User: The target is a HicB family protein from Alphaproteobacteria: MIFEFGNEAMDLREYKGHSAVIEFDDEDEIFVGHVAGVTDLVGFHAKTVTGLETAFHEAVDDYLRILAKAAG

The starting binder is a nanobody, numbered sequentially: QVQLQESGGGLVQTGGSLRLSCKASGRTSDIYQLAWSRQAPGKQREFVASIFWKSGTTYYSGSVKGRFTVSRDNAKETVYLQMNDLKPEDSAVYYCAAVALGEERPFGPDSVYWGRGTQVTVSS

How does it sit?

Expert: CDR3 runs along the target's G43–K47 through backbone hydrogen bonds and reaches the adjoining helix. CDR1 and CDR2 cover neighboring strands, with binder K54 forming salt bridges to target D25, E27 and D28. Every structure and binding effect here is a computational judgment, not a measurement.

User: Are S55→Q and Y59→R together expected to enhance or reduce affinity?

Expert: They are expected to reduce it greatly. In CDR2, S55 hydrogen-bonds to target E23, and Y59 rests on target V21 and H34. The variant has no reliable pose; longer, flexible side chains may fit poorly here.

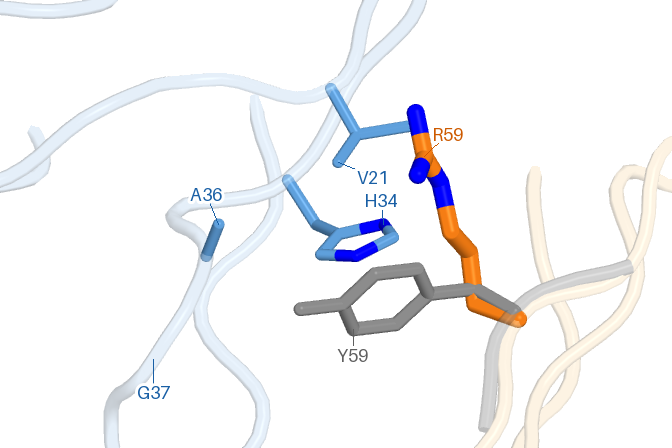
Y59→R overlaid on the earlier pose near target V21 and H34, with the old side chain gray, the new orange and the target blue. Only one of the repeated predictions is pictured each time, with dashes for its possible hydrogen bonds; a bond that most other predictions lack is treated as absent in the text.

User: Any binding penalty from F52→V with P109→D?

Expert: Yes, a large predicted penalty, and an uncertain pose. CDR2's F52 covers target V21, E23, V32 and G33, while CDR3's P109 lies against target E58 and A59. Valine offers less surface, and aspartate could repel E58.

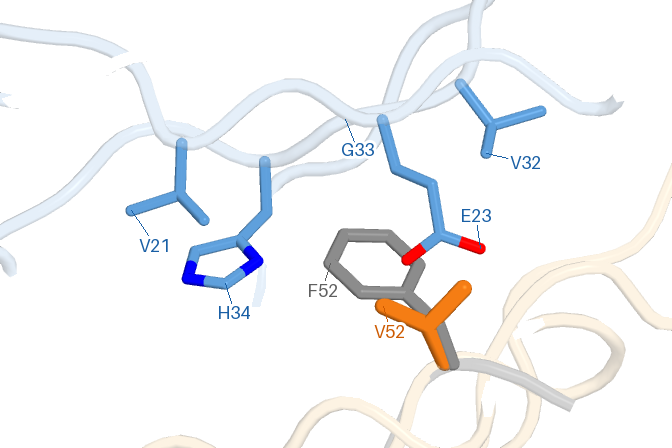
F52→V overlaid on the earlier pose near target V21, E23 and V32.

User: How do I31→V and F107→Y change affinity?

Expert: They probably leave it unchanged. Neither residue at CDR1 position 31 touches the target steadily. In CDR3, tyrosine keeps phenylalanine's contacts with target A46, G51, T54 and A55, so the added hydroxyl seems tolerated.

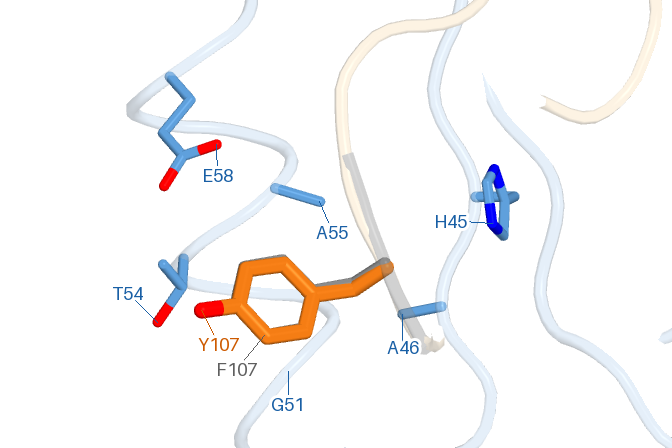
F107→Y beside target A46, G51, T54 and A55.

User: Is S50→Q with D110→N better, worse or the same as the best design so far?

Expert: Worse, by prediction. CDR2's S50 grazes target H34. CDR3's D110 pairs backbones with target G43, lies against F44 and hydrogen-bonds to H45. Added bulk at 50 or lost charge at 110 might matter, but the pose is too uncertain to say.

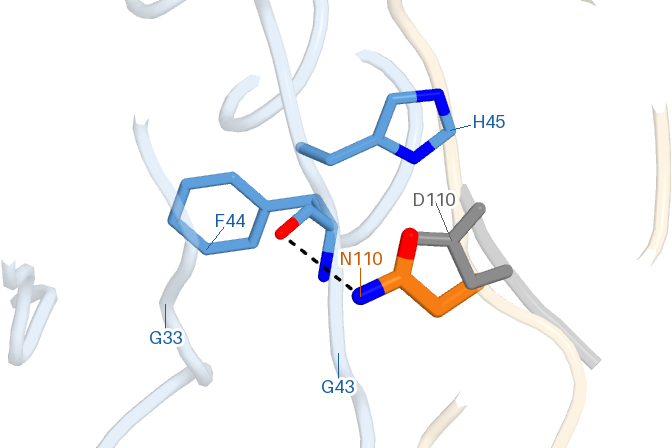
D110→N beside target G43, F44 and H45.

User: Does Y32→N with D110→S give a tighter or looser binder?

Expert: Neither; predicted affinity is about the same. In CDR1, asparagine still touches target V32 but loses tyrosine's hydrogen bond to the target F44 backbone. S110 bonds to that backbone and still to target G43 and H45. Binder Q33 and G108 also gain hydrogen bonds, perhaps compensating.

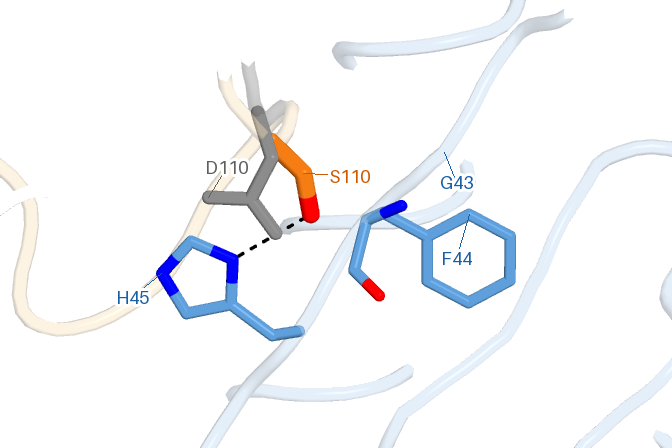
D110→S beside target G43, F44 and H45.

User: In which direction do F107→K and D110→N push binding?

Expert: Downward, in the prediction, with no dependable pose. Lysine replaces a ring nestled against the target helix with a charged chain, plausibly a poor match. D110→N has now appeared in two weaker variants, though never alone.

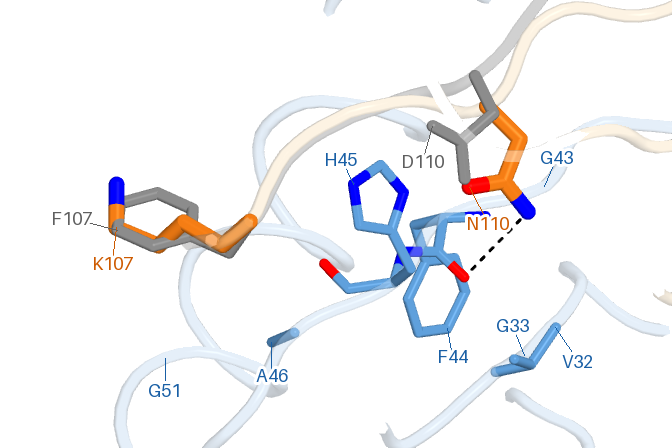
F107→K and D110→N near target F44, H45, A46 and G51.

User: Should S50→T with R105→Q enhance or reduce affinity?

Expert: It is expected to reduce it. Threonine adds a branch near target H34. CDR3's R105 bonds to target H45 through its backbone, which glutamine could also do. With the new pose unresolved, contacts don't explain the drop.

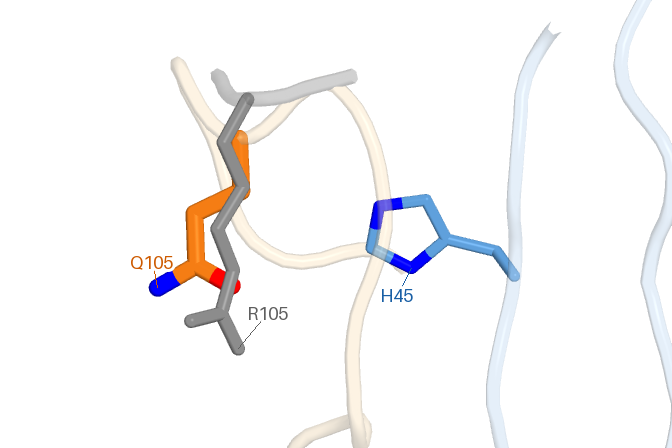
R105→Q beside target H45.

User: Is there a penalty for R105→Q with P106→L?

Expert: Yes, a predicted penalty, again without a trustworthy pose. Binder P106 pairs backbones with target K47, and its rigidity may shape CDR3. The recurring R105→Q could also be responsible.

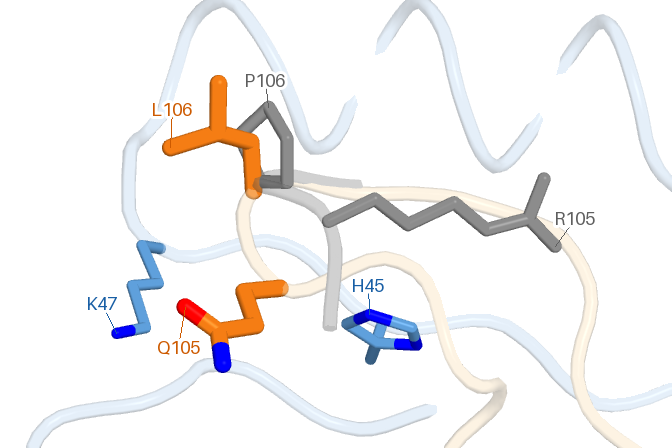
R105→Q and P106→L beside target H45 and K47.

User: What do F52→M and L101→V do to affinity?

Expert: They probably raise it, making this the best design so far. M52 keeps only target E23 among phenylalanine's partners, while V101 in CDR3 retains leucine's contacts with target I30 and H45. Contacts don't explain the gain, but a ring at 52 appears dispensable.

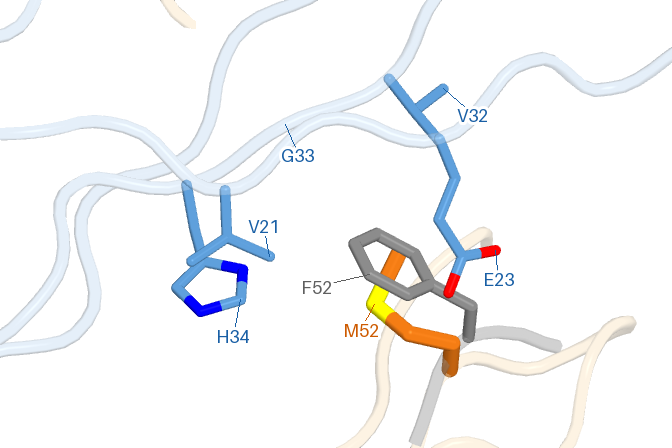
F52→M near target V21, E23 and V32.

User: Is F107→Y with D110→S better, worse or the same as that design?

Expert: About the same, as modelled, so neither is kept. Y107 stays against the target helix but leaves G51, and S110 again bonds to target G43, F44 and H45. Binder Y32 gains a bond to the target G33 backbone, while framework F47 stops packing against target T39.

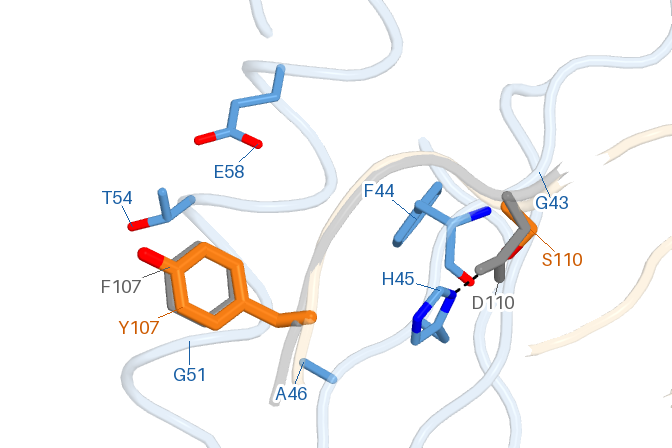
F107→Y and D110→S near target G43, H45, A46 and T54.

User: Is D110→A alone tighter or looser?

Expert: It is predicted to be looser. Alanine keeps the backbone bond to target G43 but loses F44 and H45, and binder F47 loses its packing on target T39. Unlike serine, alanine has no hydrogen-bonding side chain, which may matter in this design.

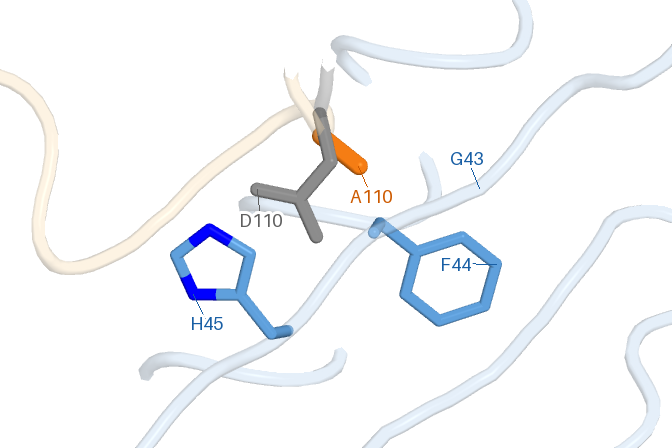
D110→A beside target G43, F44 and H45.

User: Which way do G102→D and F107→Y push binding?

Expert: Upward, by prediction, and both carry forward. In CDR3, G102 has no steady contact, whereas aspartate brushes target H45. Y107 keeps the ring's contacts. Its earlier variants were neutral, which points toward D102 without isolating it.

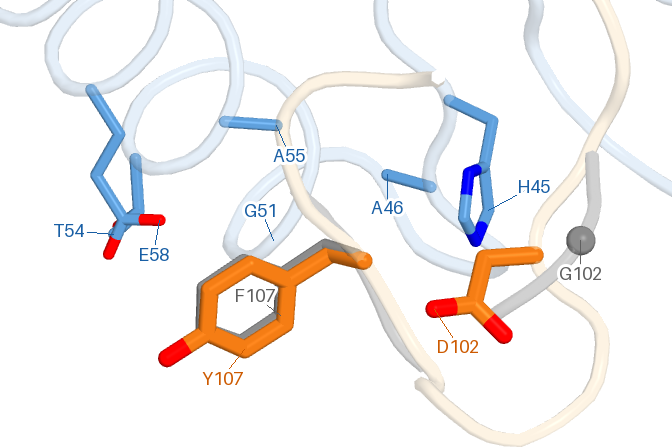
G102→D and F107→Y near target H45, A46 and T54.

User: Is A97→W expected to enhance or reduce affinity?

Expert: It is expected to reduce it sharply. A97, at the base of CDR3, just reaches target L41. No convincing pose emerges with tryptophan, suggesting there is too little room.

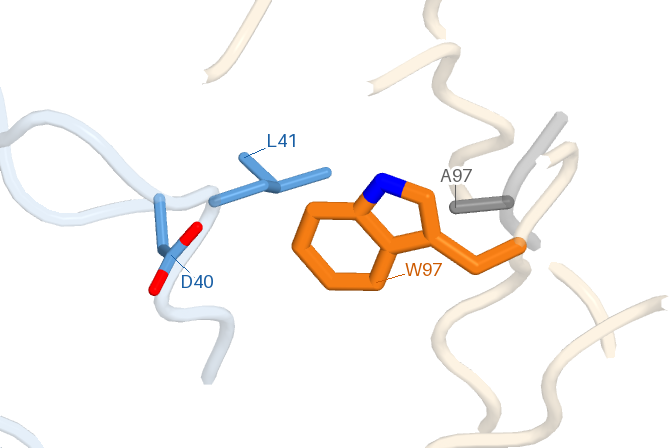
A97→W beside target D40 and L41.

User: Any penalty from D30→G with D110→A?

Expert: None; the pair brings a predicted bonus and is kept. CDR1 position 30 has no steady contact either way, and A110 again holds only target G43. Binder D102 gains a backbone bond to target H45 as R105 loses one. Binder Y32 bonds to target G33's backbone, and framework W114 meets target L41. Since D110→A previously hurt, D30→G or the intervening CDR3 substitutions may make the difference.

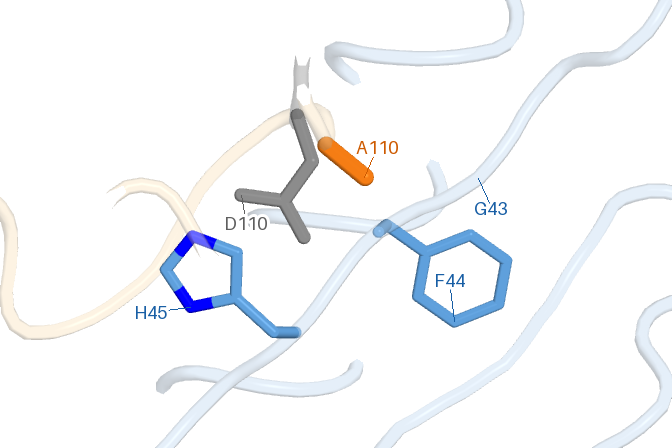
D110→A with target G43, F44 and H45.

User: How does A35→F change affinity?

Expert: It probably lowers it greatly. CDR1's A35 sits against target L41, and the variant has no credible pose. A phenyl ring likely overfills this spot.

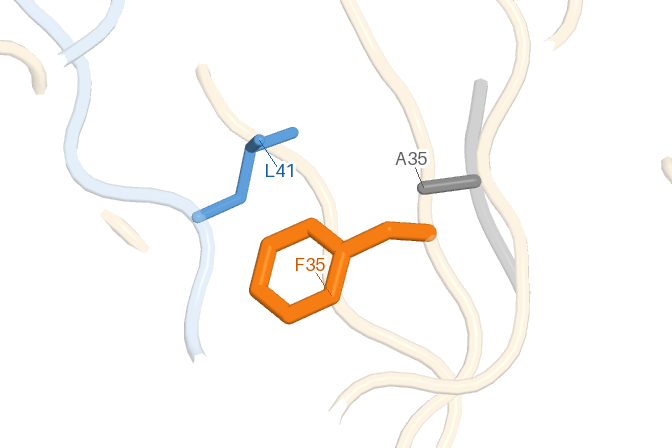
A35→F beside target L41.

User: Is S111→L better, worse or the same as the best design so far?

Expert: Better, in the prediction, so it stays. Neither side chain at this CDR3 position contacts the target steadily, but binder D102 now packs against target H45. Leucine may act indirectly by settling the loop.

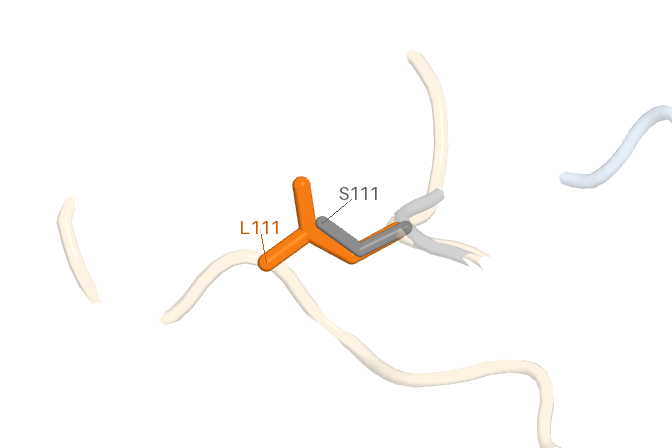
S111→L, with no target residue close enough to draw.

User: Does Q33→E with V101→P bind more tightly or loosely?

Expert: Neither; computed affinity roughly matches, so the pair is dropped. In CDR1, E33 keeps glutamine's hydrogen bond to target H34 and adds packing there. P101 retains target I30 and H45. Binder A110 gains contact with target F44 while D102 loses its packing on H45, perhaps an even trade.

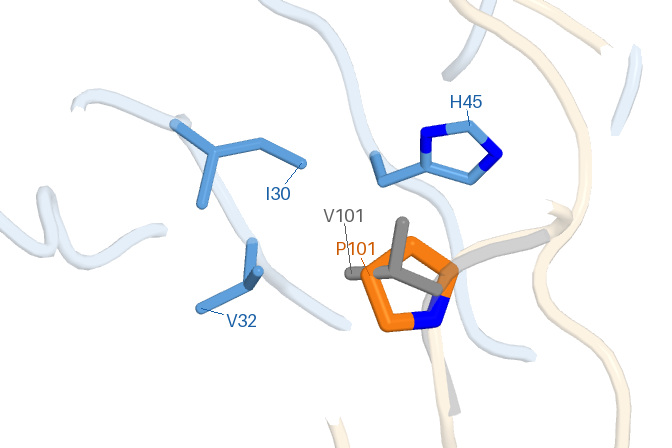
V101→P beside target I30, V32 and H45.

User: Which design is best overall, and what does this target want?

Expert: The best carries D30→G, F52→M, L101→V, G102→D, F107→Y, D110→A and S111→L: QVQLQESGGGLVQTGGSLRLSCKASGRTSGIYQLAWSRQAPGKQREFVASIMWKSGTTYYSGSVKGRFTVSRDNAKETVYLQMNDLKPEDSAVYYCAAVAVDEERPYGPALVYWGRGTQVTVSS

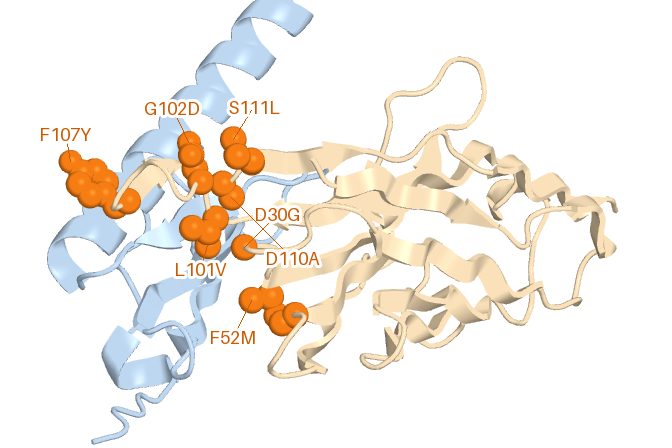
The final complex, with the target pale blue, the binder pale orange and substituted side chains as orange spheres.

Its interface is confidently modelled, and its predicted binding is far better than the start's.

The predictions favor keeping CDR3's backbone bonds, from binder 106, 108 and 110 to target K47, H45 and G43. They favor an aromatic ring at 107 against the target helix, a nonpolar residue at 101 against target I30, and leucine at 111. Binder D102 lies on target H45, and R105 now forms a salt bridge with target E58. Position 110 depends on context: serine is tolerated, while alanine hurts alone yet belongs to the best design.

Elsewhere, the favored design keeps K54 facing the target's acidic cluster, small hydroxyl side chains at 55 and 57 and methionine at 52 beside target E23, Y59 on target V21 and H34, and a hydrogen-bonding residue at 33 for H34.

The clearest thing to avoid is bulk at binder 35 or 97, next to target L41. Replacing S50, S55, Y59, R105, P106 or P109, or using V52, K107 or N110, also looks risky, though that evidence comes only from paired substitutions.